# Side chains at the interface of a FliS minibinder

The target, flagellar biosynthesis protein FliS from Alphaproteobacteria: MNYHVMMKEYKDSDILSKVEGSSKHEFIEIVLEELSYNLKVLVDAILVEKKSSKIKSKKTSKIIFPSKQKTSKIKSKSFSKIITSLMILMSSLDFKKGKEIAVNLNNLYDYCRTQTLDSYKNQTIDGLNSSIGVIDDILSAWKQIK

The starting 74-residue minibinder: MASFYDELAEEFKDYLKEYGSSNPDDYSVDELIQLAQDFLEEVLKKRGNRPFTLEELIELYKFAKALDEAIDKR

Computed backbone of the complex, before any changes:
């Protein structure tokens, strides 16, 4: 087994161990942090792809670019992780106990889901930046509750 | 008895059969992502208003990580 495979397995095992032993508060914090990170990754991937597309239209319509294929995979992966994270967060809500707060959080998560879907389809970033603001505010408030 | 993760994984294979193959490797990255999102949406709809326990949420997270691993291998 080579070093890179060993380090990847170690890293993946470490996060799953942390999740397995977490309280609900710790678990939700982990998911929110991953969501914020992946939203930012998707913004960067869209911007990089737009830059490559402008260059392509000017110079090199006939050449397949490795950086464009890598960016497309990063886009698809971050998109998938964002949607999955939002589904988990919405599933974590207890509407009986949380009442209005749970409804408000659900609406904010659904807003982020809708904005992410539209941004991914239309190759835009404004909805993603809005979603980052929403998620980072929720994360900040979540950390203060402890 | 099977964990919630094991139930999800088995149900996802059954879901994929409807589209041609129970093997995730037979689908493109974009196809697999869309099918997984559609599948999870159905799982959540069937749940209705019943909240997931922490254990179920962790198992759902493990399913999402397994999907991410499958995509990373491509």

The site centres on the FliS helix running from Lys73 to Ser92. Binder helix 2 lies along its Phe79, Ile83 and Met87, while helix 3 stretches from target Val19 and Phe27 to Lys77 and Lys81.

Nothing here is measured: every structure and outcome is a prediction. Each mutant is built on, and compared with, the best design so far, the incumbent.

## Helices 2 and 3 against FliS

With Lys62→Asn + Asp68→Trp, predicted affinity decreases sharply. Binder Lys62 and Asp68 form salt bridges with target Glu20 and Lys81, and neutral side chains give up both. Asn62 finds no lasting partner. Trp68 lies against target Lys77, Lys81 and Thr84 and hydrogen-bonds to Ser80, apparently too little compensation.

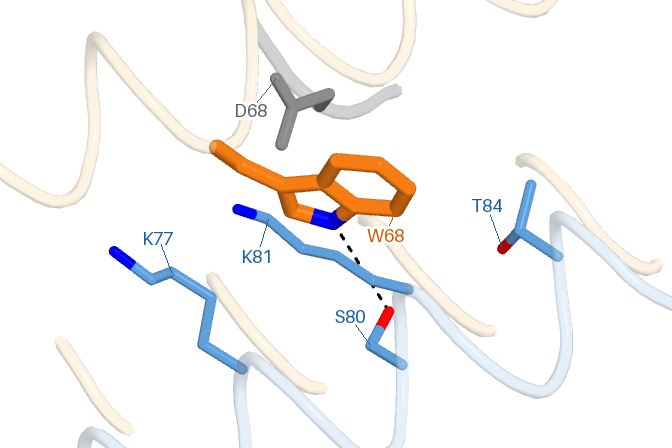
Asp68→Trp beside target Lys77, Ser80, Lys81 and Thr84, with the old side chain gray, the new one orange and the target blue. The close-ups each come from a single predicted structure, whose polar contacts are dashed; the text goes by what most predictions agree on, which may be fewer bonds.

Ile33→Asn scores far below the incumbent. The isoleucine covers target Ser76, Phe79 and Ser80. Asparagine hydrogen-bonds to both serines but leaves the aromatic ring, and the binder's Asp68 salt bridge also goes. Small polar contacts seem a poor trade here.

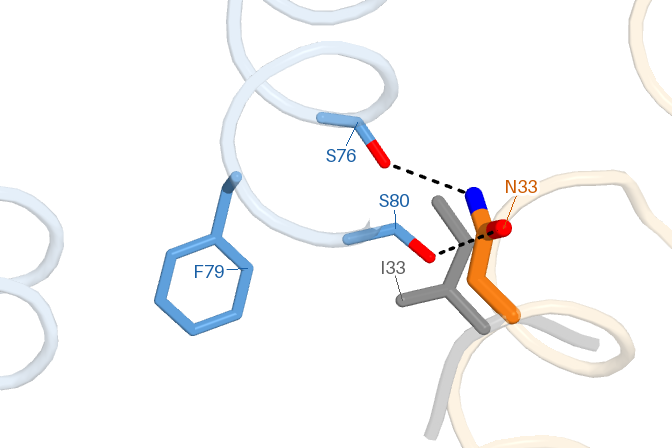
Ile33→Asn with target Ser76, Phe79 and Ser80.

The modelled interface deteriorates badly with Leu57→Ile + Ile71→Leu. Binder position 57 keeps target Phe27 and Ser92 but loses Ser91, and nearby binder Leu54 slips off target Ser23 and Phe27. Leu71 trades packing against target Lys77 for a backbone hydrogen bond. Both substitutions only move a branch point, so shape probably matters, though their effects cannot be separated.

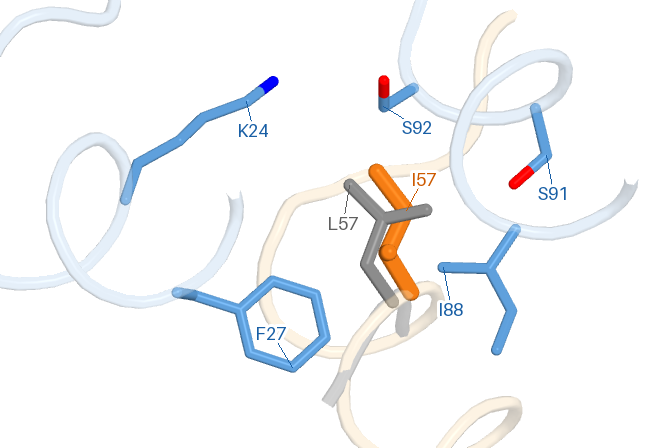
Leu57→Ile among target Lys24, Phe27, Ile88, Ser91 and Ser92.

Predicted affinity is much lower for Leu54→Asn + Leu57→Asn. Both leucines rest on target Phe27. Asn54 retains only target Lys24, while Asn57 stays by the ring and hydrogen-bonds to target Ser91. Burying an amide means stripping away its water, which may explain why it substitutes poorly beside an aromatic surface.

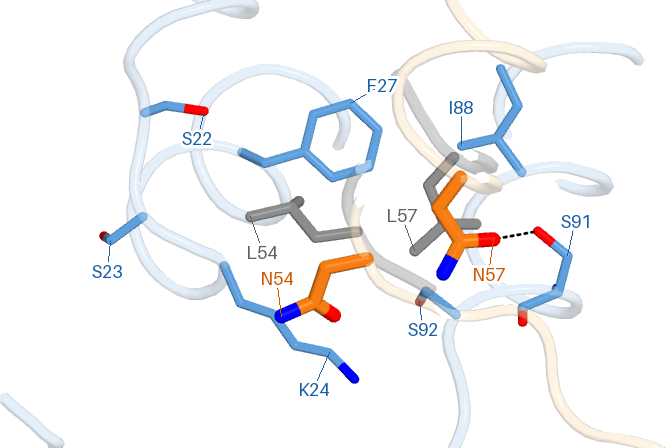
Leu54→Asn + Leu57→Asn around target Ser23, Lys24, Phe27, Ser91 and Ser92.

## Helix 2 and the following loop

Asp30→Glu + Leu40→Arg brings a large decrease in predicted affinity. Binder Asp30 hydrogen-bonds to target Ser76, whereas the longer glutamate only grazes the surface. Arg40 keeps the leucine's contact with target Met87 and adds Met90, but binder Leu44 loses Met87. Charge beside these methionines may be costly, although either substitution could be responsible.

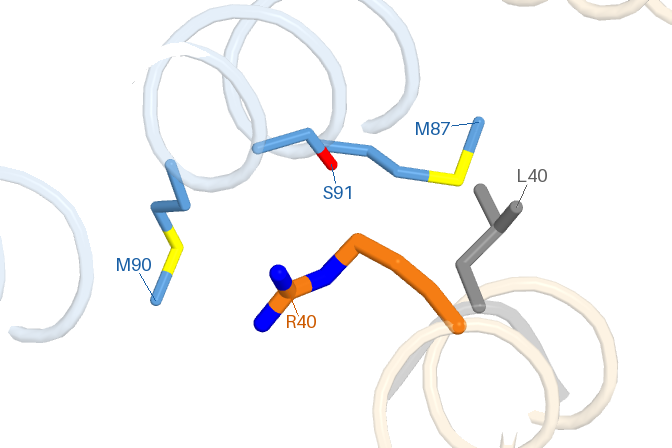
Leu40→Arg near target Met87, Met90 and Ser91, with the old binder superposed on the new pose.

With Leu44→Arg, predicted affinity increases, and this mutant becomes the incumbent. Leucine touches target Met87; arginine instead runs along Met90 and Ser91 and hydrogen-bonds to Asn106. Its long stem and polar tip appear to suit this mixed surface. Elsewhere, binder Asp30 switches from target Ser76 to Tyr120, and binder Gln37 gains a hydrogen bond to target Arg113.

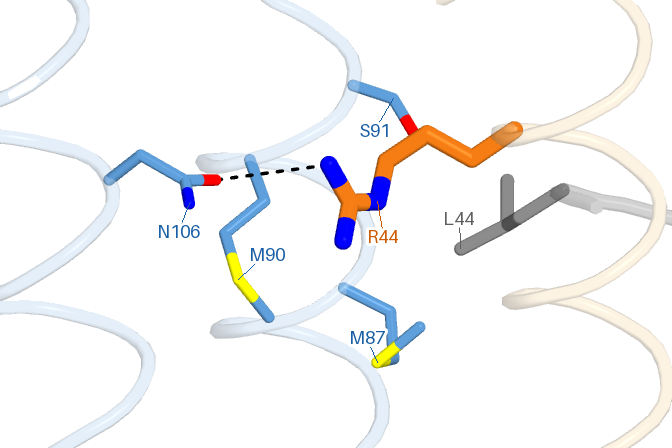
Leu44→Arg with target Met87, Met90, Ser91 and Asn106.

Phe52→Leu scores below the new incumbent. Both side chains sit against target Ser91, and the mutant even adds a hydrogen bond between the two backbones there. The contacts do not explain the decline.

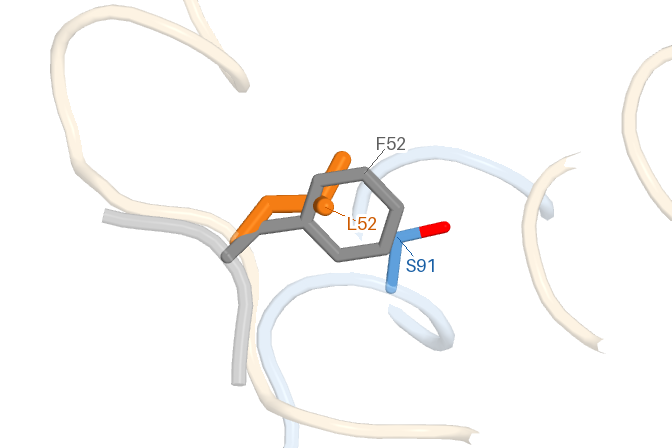
Phe52→Leu beside target Ser91.

## The helix faces and flanking loops

Predicted affinity decreases steeply with Leu57→Lys. The leucine fits against target Phe27, Ser91 and Ser92, but the mutant cannot be placed reliably on FliS. Presumably this spot cannot accommodate a charge with no acidic partner.

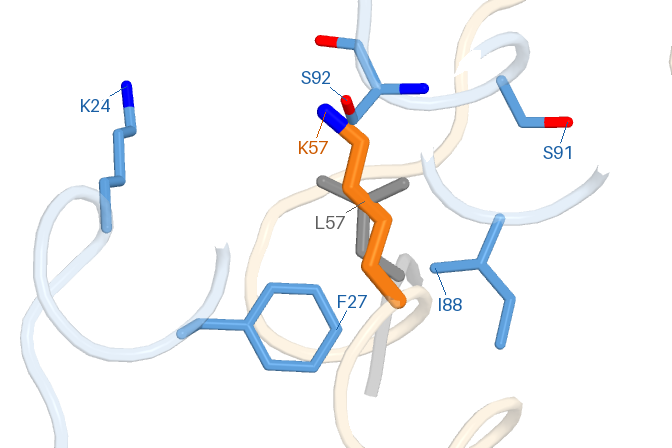
Leu57→Lys at the site formed by target Lys24, Phe27, Ile88, Ser91 and Ser92.

For Ala36→Tyr, the modelled interface deteriorates greatly. The alanine has no persistent contact with FliS, and tyrosine merely brushes target Thr84. Meanwhile binder Leu40 loses target Met87, and binder Gln37 its bond to target Arg113, suggesting that the added bulk disturbs helix 2.

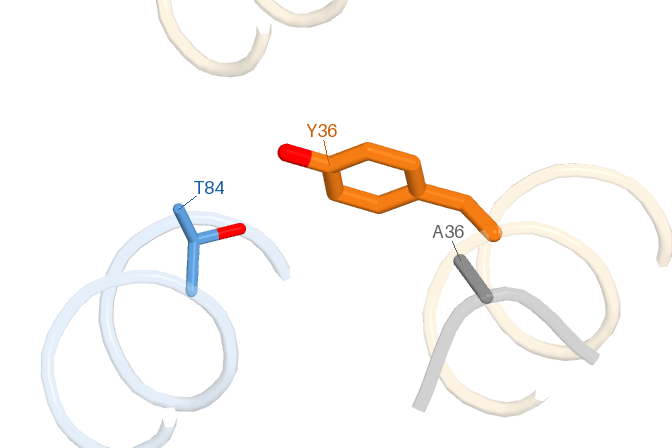
Ala36→Tyr near target Thr84.

Predicted affinity is lower with Pro51→Gln + Arg74→Tyr. Binder position 51 touches target Asp94 either way, and position 74 remains marginal at target Lys73. These contacts offer little explanation, though losing proline might loosen the loop.

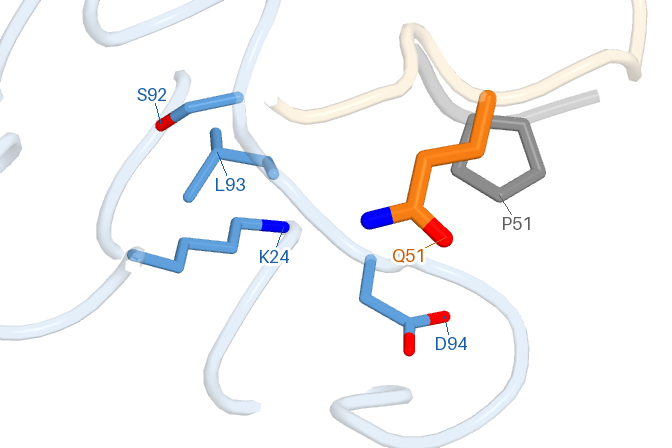
Pro51→Gln near target Lys24, Ser92, Leu93 and Asp94.

Ile58→Pro scores far below the incumbent. Isoleucine contacts target Val19, Glu20 and Phe27; with proline, no dependable binding arrangement emerges. Proline lacks a backbone amide hydrogen, so it probably distorts helix 3 as well as removing hydrophobic bulk.

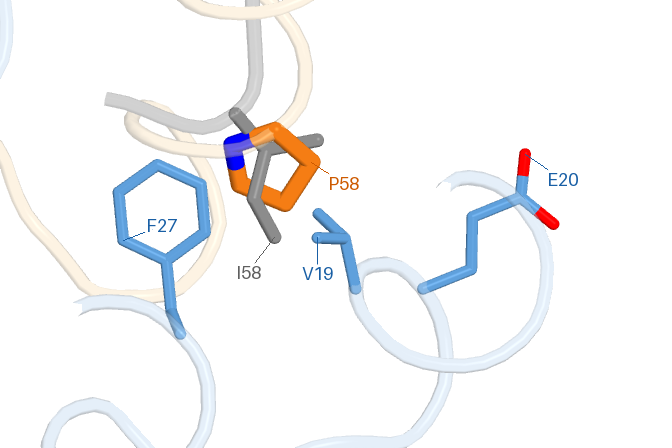
Ile58→Pro with target Val19, Glu20 and Phe27.

A large drop in predicted affinity follows Leu60→Val. The leucine only skims target Ile88 and Ser91. Valine settles against Ile88, but the whole binder shifts and its Asp30 leaves target Tyr120. The shorter, β-branched residue may alter how the binder's own helices fit together.

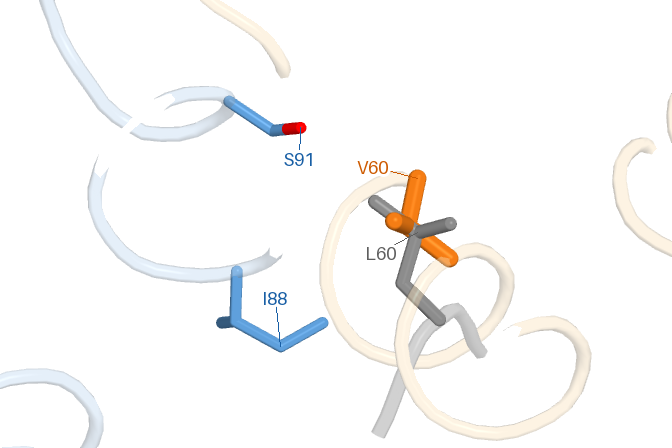
Leu60→Val beside target Ile88 and Ser91.

With Leu54→Thr + Lys65→Asp, the modelled interface deteriorates. Binder Lys65 hardly reaches target Glu34, while Asp65 touches target Leu16 and forms a salt bridge with Lys81. Thr54, like Asn54 earlier, loses target Ser23 and Phe27. That lost packing may outweigh the new charge pair, but neither substitution is tested alone.

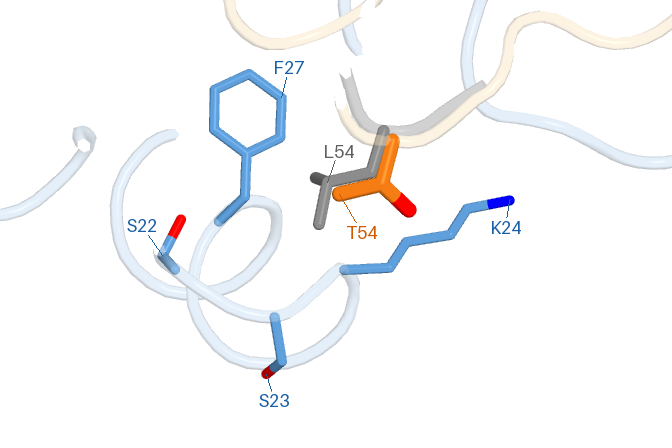
Leu54→Thr with target Ser22, Ser23, Lys24 and Phe27.

## The two ends of helix 2

Ile33→Gln leaves predicted affinity about unchanged, and the incumbent stays. Glutamine gives up target Phe79, keeps Ser80 and hydrogen-bonds to Ser76, including its backbone. Asparagine also loses Phe79 yet fares far worse, so polarity alone is not the problem. Glutamine's extra reach may help, although the two are tried on different incumbents.

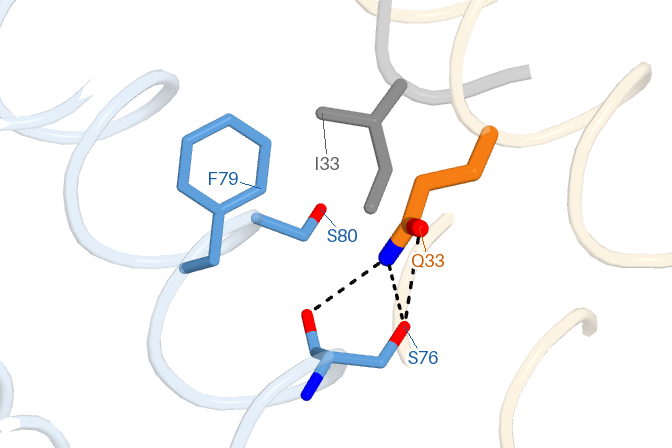
Ile33→Gln with target Ser76, Phe79 and Ser80.

Predicted affinity decreases with Arg44→Val + Asn49→Gly. Valine is too short for target Met90 and Asn106 and scarcely meets Ser91. Binder position 49 gives up only a faint contact with target Lys96. The missing arginine is the likelier cause, though glycine could also make the loop floppier.

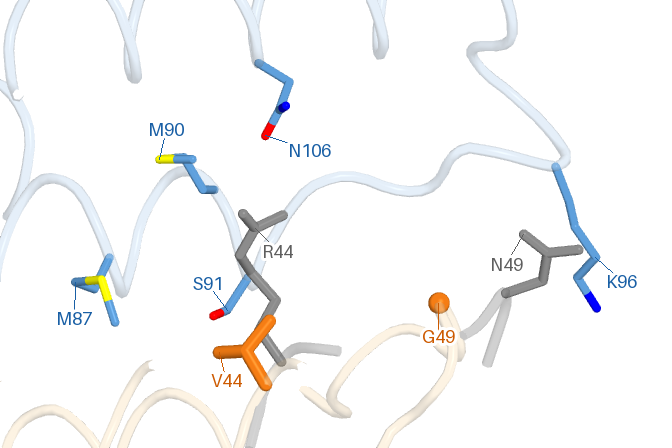
Arg44→Val + Asn49→Gly near target Met87, Met90, Ser91, Lys96 and Asn106.

## From target Leu16 to Lys77 and Phe79

Gln34→Ile + Tyr61→Leu scores above the incumbent and replaces it. Binder Gln34 has no regular partner, whereas Ile34 meets target Phe79. Leu61 keeps target Leu16, Val19 and Ile88 and adds Ile15, giving up the tyrosine's contacts with Phe27 and Val31 and its hydrogen bond to Glu34. Binder Lys62 also loses its salt bridge to target Glu20, while binder Asp68 gains one to target Lys77. Better hydrophobic matching is a plausible reason, but the credit belongs to the pair.

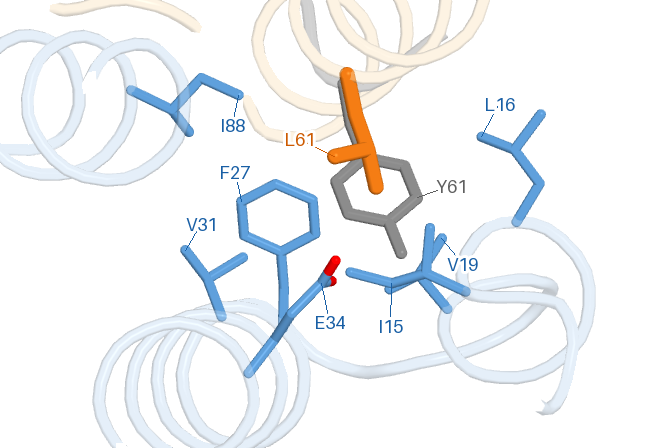
Tyr61→Leu among target Ile15, Leu16, Val19, Phe27, Val31, Glu34 and Ile88.

Predicted affinity is far lower with Ala64→Tyr + Asp72→Trp. Tyr64 touches only target Thr84, as alanine does. Trp72 spreads over target Lys73, Ser76 and Lys77 but forfeits the aspartate's salt bridge to Lys77, and binder Asp68 loses its own bridge too. Crowding and lost charge pairing could both contribute.

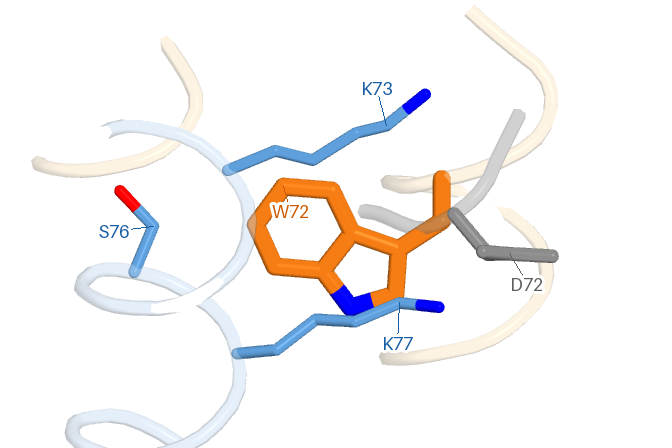
Asp72→Trp with target Lys73, Ser76 and Lys77.

## What FliS wants from a binder

The best design overall carries Gln34→Ile + Leu44→Arg + Tyr61→Leu. It scores far above the start, and its interface is modelled with confidence.

Its sequence: MASFYDELAEEFKDYLKEYGSSNPDDYSVDELIILAQDFLEEVRKKRGNRPFTLEELIELLKFAKALDEAIDKR

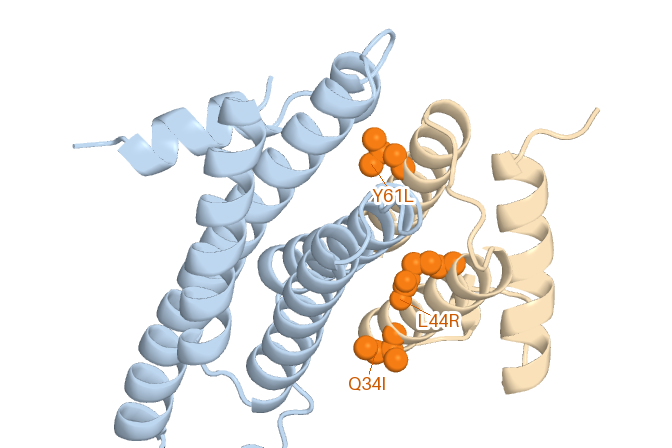
The final complex, with FliS pale blue, the binder pale orange and the side chains that differ from the start as orange spheres.

The predictions favor a hydrophobic face on helix 3: binder Leu54, Leu57 and Ile58 around target Phe27, Leu60 beside target Ile88, and Leu61 against target Ile15, Leu16 and Val19. On helix 2, they favor Ile33 and Ile34 at target Phe79 and Leu40 at target Met87, with glutamine tolerated at binder position 33. The support for Ile34 and Leu61 is joint.

Polar groups appear most useful around this core. Binder Arg44 reaches target Asn106, Asp30 and Gln37 bond to target Tyr120 and Arg113, and the acidic Asp68 and Asp72 pair with target Lys77.

The predictions argue against charge at binder position 57, proline at 58, asparagine at 33, tyrosine at 36, and shrinking Phe52 or Leu60. On the weaker evidence of paired substitutions, they also disfavor small polar residues at 54 and 57, bulk at 64, and tryptophan in place of the aspartates facing the target's lysines.